Nanobody substitutions against an ACT domain-containing protein

The target was an ACT domain-containing protein from Pseudomonadota.

Target sequence: VLLRDLARSGRLARLRVRLKDQPGQLFHVARVFHEQNVNIIEVYHQRVFTTLPAKGLITDIECETRDAAHLDRLMAALVREGYDVSRVELA

Starting nanobody, numbered sequentially along the chain: QVQLVESGGGVVQTGDSLMLSCTVSGHISDDSAMGWFRQTPRKQREFVAAIARANGFAIYGNSVKGRFTVSRDNAKNMVYLRMNSLKPEDTAVYFCAVRLGRDGVSRRASAYDYWGQGTQVTVSS

Computed backbone of the complex, before any changes:
Amino acid sequence: VLLRDLARSGRLARLRVRLKDQPGQLFHVARVFHEQNVNIIEVYHQRVFTTLPAKGLITDIECETRDAAHLDRLMAALVREGYDVSRVELA
Amino acid sequence: QVQLVESGGGVVQTGDSLMLSCTVSGHISDDSAMGWFRQTPRKQREFVAAIARANGFAIYGNSVKGRFTVSRDNAKNMVYLRMNSLKPEDTAVYFCAVRLGRDGVSRRASAYDYWGQGTQVTVSS
């Protein structure tokens, strides 16, 4: 059994978050992760010239949660704070 | 072509502070990140801290959060690790590493492209 198969249960996830073009937005997003007790594993900034809709800064955050319900609460908290967030495939 | 040299290691007492430095030779772009890892002979390499060059965003390992601070000086191509309230469990070889070509921090050692040779920190009880 691969750990990545178990990660599809929500314990390891990559979230794509569109940051506003303002100082401190990544810090604010990280604060939401902290308040939800979610460990950040990696942070990636997407290149501006990809085929994705790249207006503003697009940041992928890989994180570790307890389960899928915990991941859902984190995503809801990010949306509540006004962030465009989606889940993307790991690797 | 990119070389990293750690310095500042040594023998200290429980409760002391120590600051490690890492000098990066060569040009590194704003899309790089710098990491600190540590290793004892019997354990896998443990993530300590990482900082993004461009925006200064940092993440910390759970065992050091609140005690260690990572910082960088982009003009000097240096990264620092300030270690406060040192414990015997912090005894390890500390490695500096740089991640190129993918902007952002990571706690995974496999994400880092170049590594220093390490500096020993020993914390006596």
């Amino acid at each position: 059994v691969l750990l990545r198969d178990l990660a599809r249960s929500g314990r390891l996830a990559r979230l794509r978050v569109r940051l506003k073009d303002q100082p401190g937005q990544l810090f604010h997003v990280a604060r939401v992760f902290h308040e939800q007790n979610v460990n950040i594993i990696e942070v990636y900034h997407q290149r501006v010239f990809t085929t994705l809709p790249a207006k503003g800064l697009i940041t992928d955050i890989e994180c570790e949660t307890r389960d899928a319900a915990h991941l859902d609460r984190l995503m809801a908290a990010l949306v509540r704070e006004g962030y465009d967030v989606s889940r993307v495939e790991l690797a | 072509q990119v070389q990293l040299v750690e310095s500042g290691g040594g023998v200290v007492q429980t409760g002391d502070s120590l600051m490690l430095s890492c000098t990066v030779s060569g040009h590194i772009s704003d899309d790089s990140a710098m990491g600190w890892f540590r290793q004892t002979p019997r354990k896998q390499r443990e993530f300590v801290a990482a900082i993004a060059r461009a925006n200064g965003f940092a993440i910390y390992g759970n065992s050091v959060k609140g005690r260690f601070t990572v910082s960088r000086d982009n003009a000097k191509n240096m990264v620092y690790l300030r270690m406060n309230s040192l414990k015997p469990e912090d005894t390890a070889v500390y490695f500096c590493a740089v991640r190129l070509g993918r902007d952002g921090v990571s706690r995974r050692a496999s994400a880092y492209d170049y590594w220093g040779q390490g500096t020993q920190v020993t914390v006596s009880s």

All structures and binding effects described here were computational predictions, not experimental measurements.

1. The first mutant changed A to R at position 111, in the binder's CDR3, where alanine had only grazed target E42. The model indicated that this likely enhanced binding, and the mutant became the incumbent. R111 lay against E42 and formed a salt bridge with it, so the gain probably came from a long, positive side chain reaching a carboxylate that alanine could not engage.

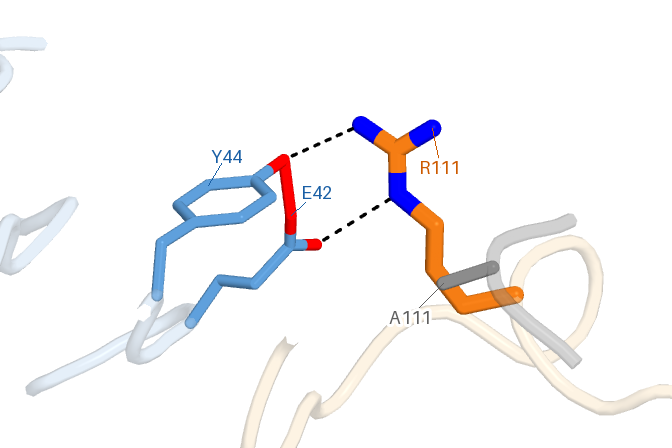
A to R at position 111 with target E42 and Y44, showing the old side chain in gray, the new one in orange and target residues in blue. Here and below, any dashes link polar atoms that lie close in one sampled model; a bond that most other predictions lack is treated as absent in the text.

2. Three substitutions came together: A to L at position 52 in CDR2, and R to Q at 107 and A to L at 109 in CDR3. Neither alanine had a stable target contact, while R107 packed against target I41 and hydrogen-bonded to the backbones of I40 and I41. In silico, affinity improved over the incumbent, and all three were kept. Q107 preserved those contacts and added a hydrogen bond to target N39. Binder L52 brushed target H45, L109 made no lasting contact, and F57 gained packing against target V43. Glutamine's amide plausibly suited N39, but its contribution was not isolated.

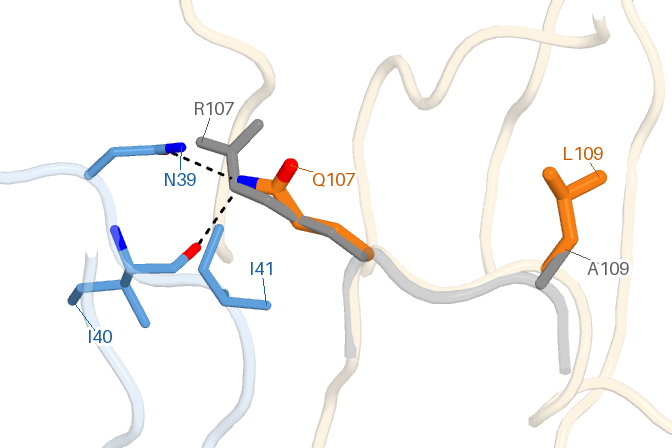
R to Q at position 107 and A to L at 109, with target N39, I40 and I41.

3. This mutant changed A to S at position 54 and S to E at 110, neither of which had consistently touched the target. The predicted association seemed to improve, and both were carried forward. The new residues made no stable contacts either, although binder R99 now packed against target Y44, and both R99 and R111 hydrogen-bonded to it. Any benefit was presumably indirect.

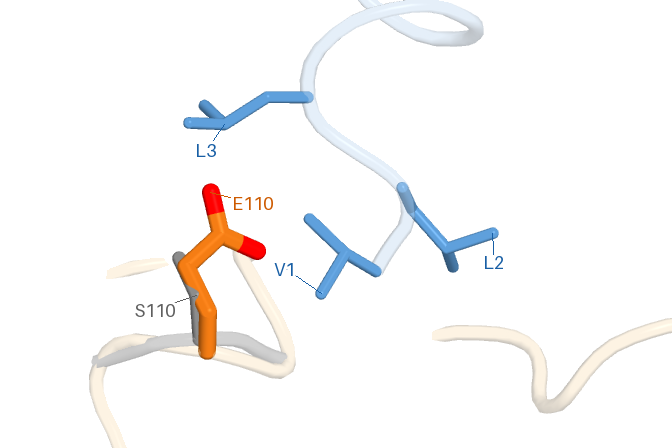
S to E at position 110, with the old binder laid onto the new pose and target V1, L2 and L3 drawn.

4. In CDR2, I to V at position 59 shortened a side chain that had packed against target I40. According to the model, this likely diminished binding, and the incumbent stood. V59 scarcely reached I40, and a new hydrogen bond from binder N55 to target H45 apparently did not compensate. Isoleucine's extra carbon seemed necessary for close hydrophobic contact.

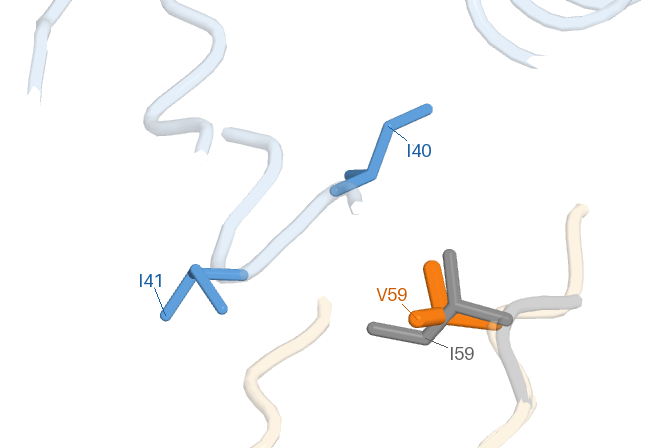
I to V at position 59, with target I40 and I41.

5. Two CDR3 residues changed: D to V at position 103 and V to N at 105. They had packed against target H45 and V43, respectively, and made backbone-to-backbone hydrogen bonds with the same partners. D103 also had a salt bridge to target R47. Computed affinity fell far below the incumbent's, and the mutant was discarded. No reliable pose emerged. Losing the charge or placing a polar amide against V43 could each have disturbed the loop's pairing with the target strand.

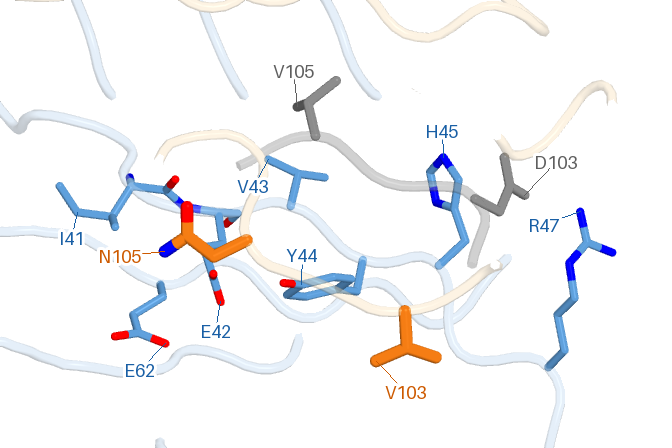
D to V at position 103 and V to N at 105, laid onto the earlier pose, with target I41 through H45, R47 and E62.

6. The next mutant changed N to G at position 55 and R to H at 99. N55 had lightly touched target L26, F27 and H45, while R99 packed against and hydrogen-bonded to target Y44. The modelled association appeared to improve, making this the incumbent. G55 only brushed F27, and H99 kept both interactions with Y44. Binder R102 gained packing on that tyrosine, while R111 lost its hydrogen bond to it. Histidine's compact ring may have fitted well beside Y44, though the glycine could also have helped.

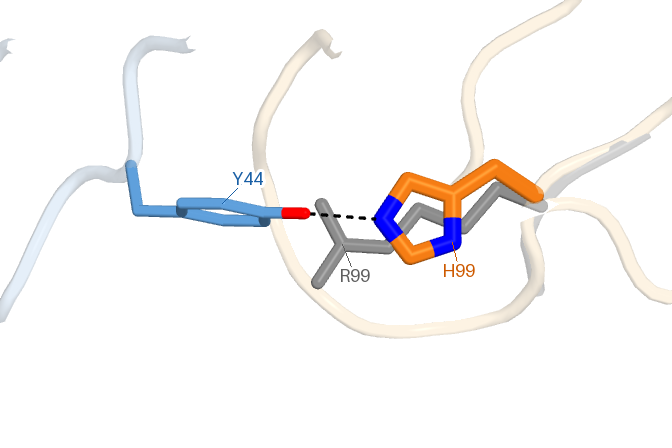
R to H at position 99, with target Y44.

7. Here I to V at position 59 was paired with S to R at 106. I59 had rested against target I40, and S106 against target E42, to which it hydrogen-bonded. The model suggested that binding was likely much diminished, and neither substitution was kept. The complex could not be placed with confidence. Since valine alone had cost less, arginine probably added to the damage, perhaps by crowding a serine-sized space despite its complementary charge.

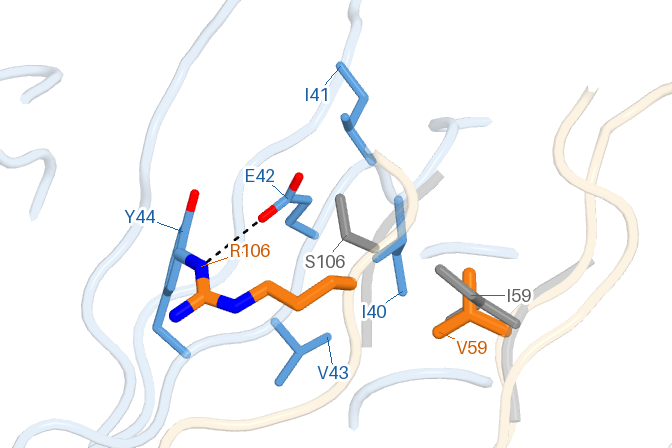
S to R at position 106 and I to V at 59, with target I40 through Y44.

8. This mutant changed G to L at position 56, which had grazed target F27, and H to N at 99, which had packed against and hydrogen-bonded to target Y44. In silico, affinity declined sharply, leaving the incumbent in place. L56 found no stable contact, and N99 hardly touched Y44. Asparagine may have been too small to replace the ring, while leucine may have hindered a CDR2 conformation that glycine allowed.

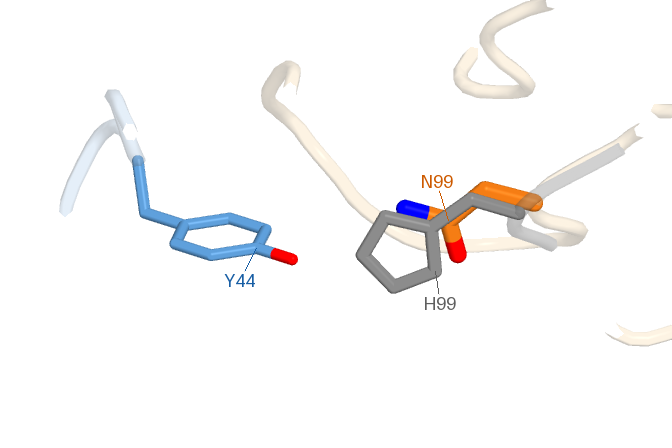
H to N at position 99, with target Y44.

9. The substitutions were G to T at position 55, previously in slight contact with target F27, and H to R at 99, the binder's hydrogen-bonding partner for target Y44. The predicted association seemed to deteriorate, so both were dropped. T55 still only brushed F27, R99 made little contact with Y44, and binder R102 lost its packing there. Arginine had engaged Y44 in an earlier design, so its fit apparently depended on context, and threonine's share of the loss was unresolved.

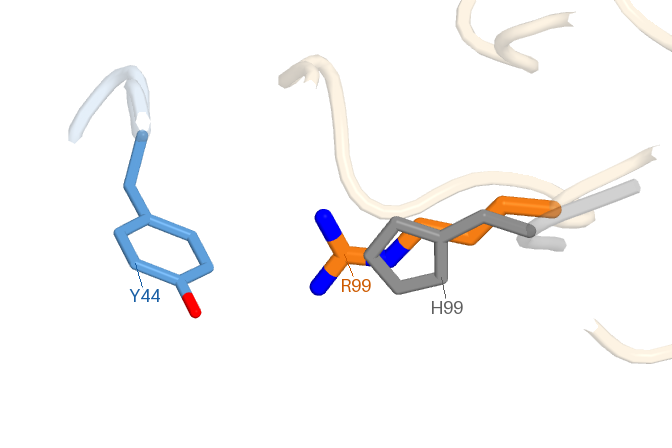
H to R at position 99, with target Y44.

10. Q to P at position 107 replaced a residue that had hydrogen-bonded to target N39 and to the backbones of I40 and I41, and packed against I41. By the model's account, this likely weakened binding severely, and glutamine was retained. There was no dependable pose. Proline lacks a backbone NH and restricts the chain, so it probably broke the strand pairing that both arginine and glutamine had supported.

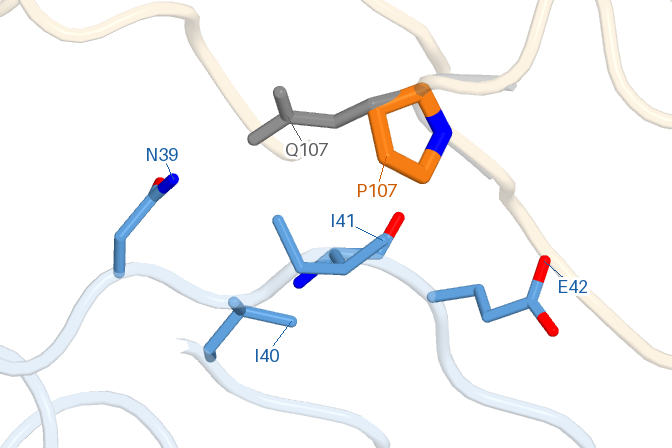
Q to P at position 107, laid onto the earlier pose, with target N39, I40, I41 and E42.

11. This mutant combined F to P at position 57 with S to A at 106. F57 had covered target L26, F27 and A30 on a helix and V43 on a strand, while S106 hydrogen-bonded to target E42. Computed affinity dropped far below that of the incumbent, which remained. The model settled on no convincing complex. Removing either the aromatic ring or the serine hydroxyl could have been responsible.

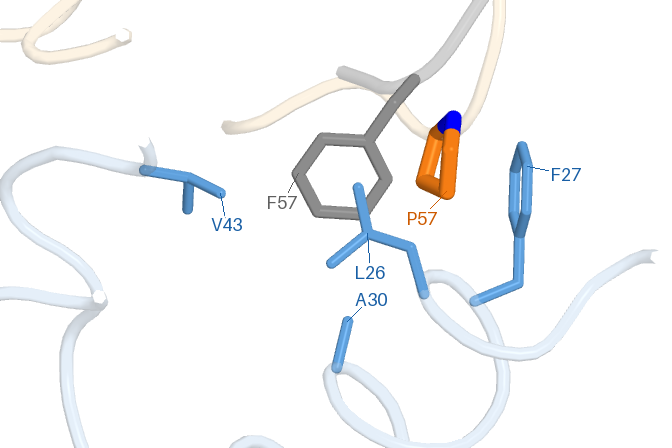
F to P at position 57, laid onto the earlier pose, with target L26, F27, A30 and V43.

12. R to Y at position 108 altered a side chain that had packed against target I41 and E42 and formed salt bridges with E42 and E62. The modelled association seemed to deteriorate greatly, and the substitution was rejected. No trustworthy pose was found. Tyrosine offered bulk but no positive charge, which probably left the two glutamates without an important partner.

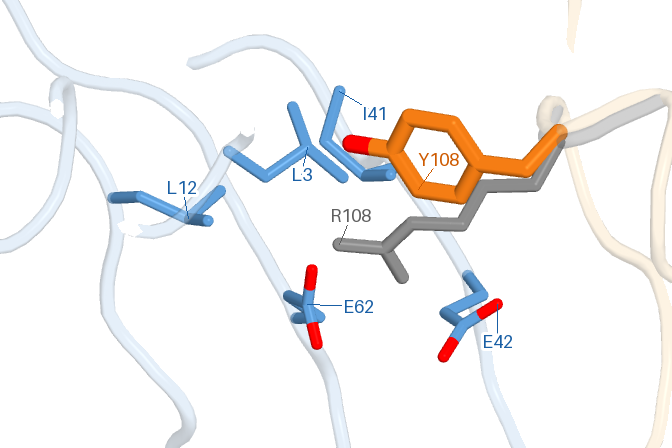
R to Y at position 108, laid onto the earlier pose, with target L3, L12, I41, E42 and E62.

13. G to P at position 104 changed a CDR3 residue that had only lightly touched target V43 and Y44. The model indicated that binding likely suffered heavily, so the incumbent was unchanged. The binder's placement became uncertain. Lying between binder D103 and V105, both paired with the target backbone, glycine may have permitted a conformation that proline could not adopt.

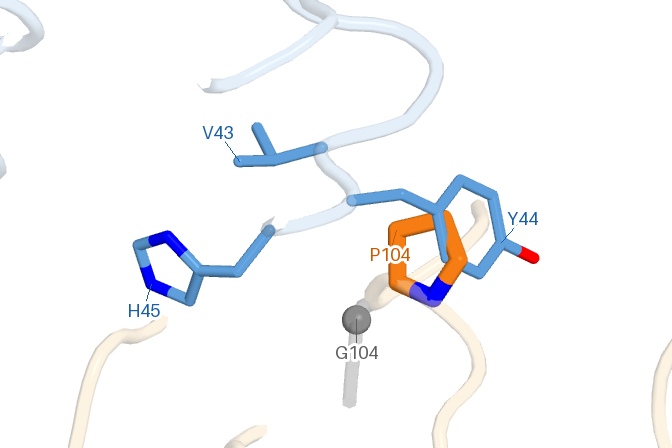
G to P at position 104, laid onto the earlier pose, with target V43, Y44 and H45.

14. Next came G to N at position 104, which had skimmed target V43 and Y44, with R to Y at 111, which had a salt bridge to target E42. In silico, affinity declined steeply, and neither was kept. Both new residues packed against and hydrogen-bonded to E42, N104 also lay against Y44, and binder K65 reached target H34. However, the salt bridge was gone and binder H99 lost its hold on Y44. The added contacts apparently could not replace those lost.

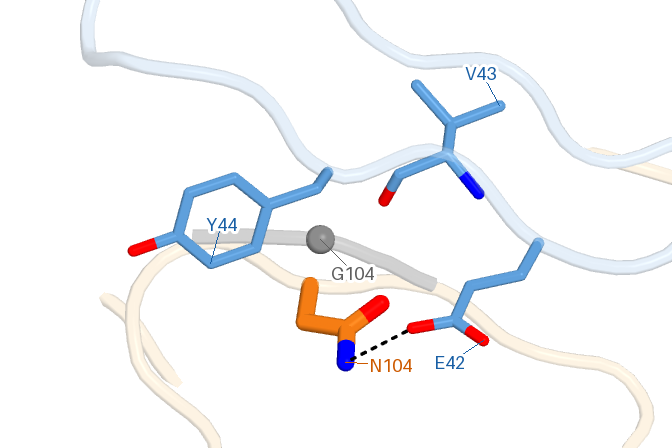
G to N at position 104, with target E42, V43 and Y44.

15. H to R at position 99 and R to A at 111 restored two starting residues. H99 had engaged target Y44, and R111 target E42. The predicted association appeared to worsen substantially, and the incumbent stayed. R99 formed a salt bridge with E42 instead of holding Y44, while A111 barely reached E42. Packing was also lost between binder F57 and target V43, and between binder R102 and Y44. Serving E42 from position 111 probably worked better because it left position 99 available for the tyrosine.

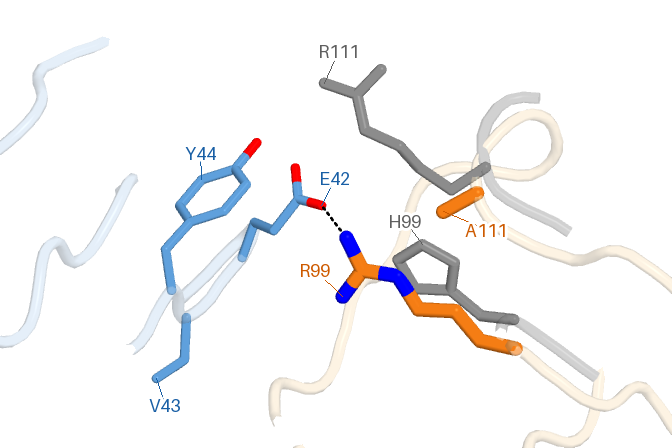
H to R at position 99 and R to A at 111, with target E42, V43 and Y44.

16. This mutant changed H to D at position 99, D to L at 103 and R to K at 108. The old residues had engaged target Y44, H45, and I41 with the E42 and E62 pair, respectively. The model suggested that binding was likely greatly reduced, and all three were discarded. No pose was reliable. Aspartate may have been repelled by E42, and lysine may have spanned two glutamates less well than arginine, but the effects could not be separated.

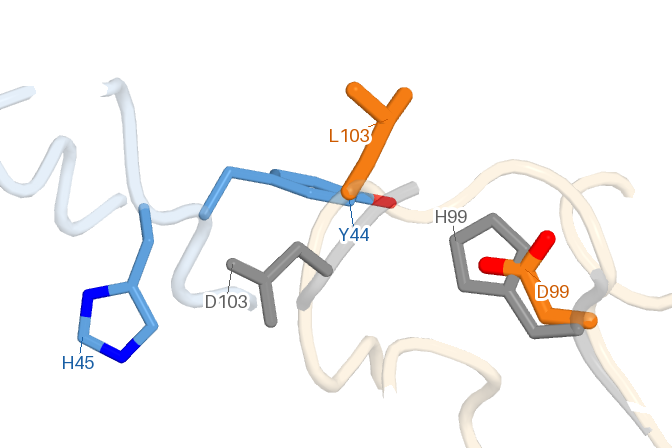
D to L at position 103 and H to D at 99, laid onto the earlier pose, with target Y44 and H45.

17. F to W at position 57 enlarged the ring that had packed against target L26, F27, A30 and V43. Computed affinity declined relative to the incumbent, so phenylalanine stayed. W57 kept all four partners and added target I40. The contacts alone did not explain the loss, though the larger indole may have fitted less comfortably.

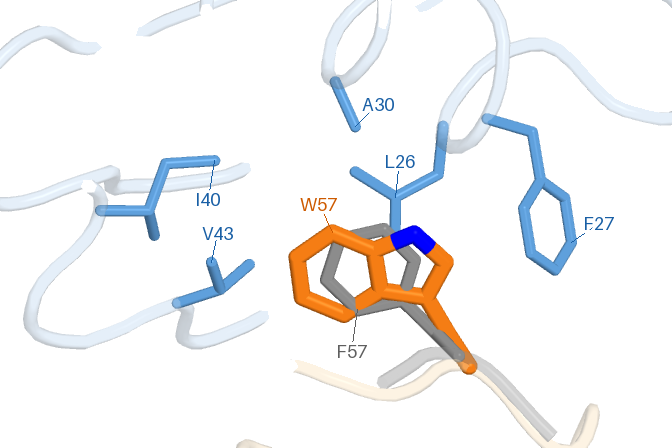
F to W at position 57, with target L26, F27, A30, I40 and V43.

18. Two neighbors in CDR2 changed: G to V at position 56, which had brushed target F27, and F to V at 57, which had covered target L26, F27, A30 and V43. The modelled association seemed to deteriorate markedly, and the mutant was set aside. V56 still only grazed F27, and V57 packed against L26 alone. Binder H99 also lost its interactions with target Y44, and R108 its packing on target I41. Valine was probably too small for this patch, although position 56 may have contributed.

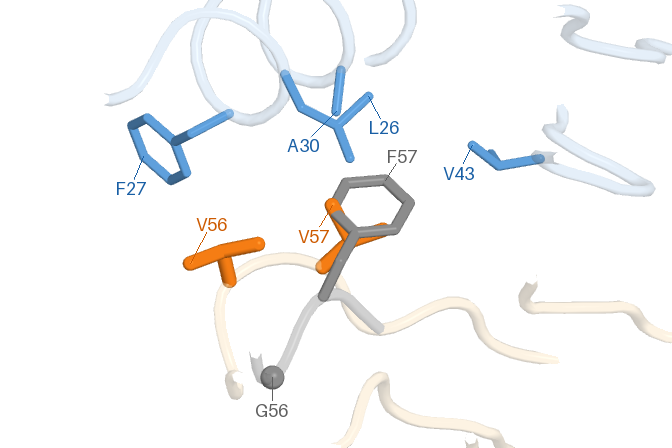
F to V at position 57 and G to V at 56, with target L26, F27, A30 and V43.

19. This mutant changed R to P at position 102, which had packed against target Y44, and R to L at 111, which had a salt bridge to target E42. The model indicated that binding was likely far weaker, and the incumbent was retained. No credible pose resulted. Proline may have distorted CDR3, and leucine could not supply the charge that E42 appeared to favor.

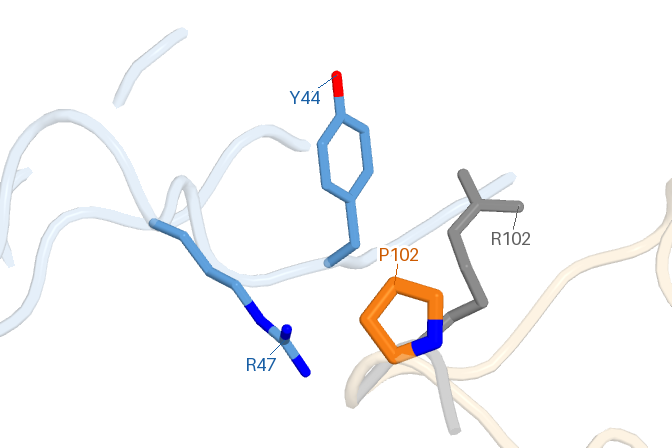
R to P at position 102, with target Y44 and R47.

The best design overall was mutant 6, which carried the substitutions of mutants 1, 2 and 3 along with its own. It had a confidently modelled interface and was predicted to bind far better than the starting nanobody.

Final sequence: QVQLVESGGGVVQTGDSLMLSCTVSGHISDDSAMGWFRQTPRKQREFVAAILRSGGFAIYGNSVKGRFTVSRDNAKNMVYLRMNSLKPEDTAVYFCAVHLGRDGVSQRLERYDYWGQGTQVTVSS

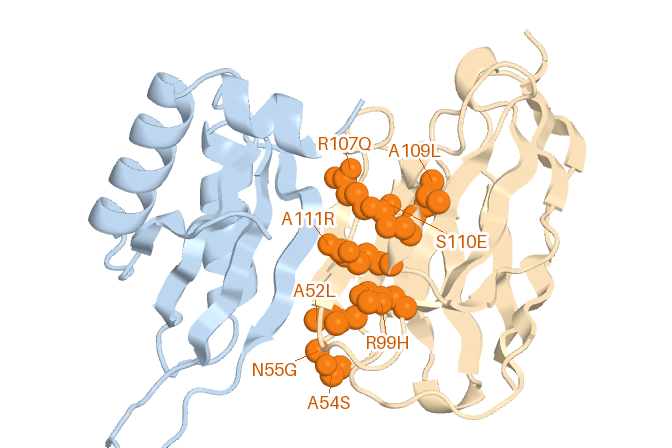
The whole final complex, with the target in pale blue, the binder in pale orange and side chains that differ from the start as orange spheres.

The predictions favored a CDR3 that paired with the target's strand, with binder D103, V105 and Q107 making backbone hydrogen bonds to target H45, V43 and I41. Glycine at 104 appeared to accommodate this arrangement, and glutamine at 107 added a bond to target N39. The target's acidic E42 and E62 were best served by arginine at binder position 108, with E42 also taking an arginine at 111 and a small hydroxyl at 106. Target Y44 was best flanked by histidine at binder position 99 and arginine at 102.

In CDR2, the predictions favored hydrophobic side chains of the proper size: phenylalanine at 57 against target L26, F27, A30 and V43, and isoleucine at 59 against target I40. They disfavored proline at 104 or 107, loss of positive charge at 108 or 111, a shorter side chain at 59 and a larger ring at 57. Mutants that shrank position 57 or replaced G56 or S106 also fared poorly, though only in combination with other substitutions.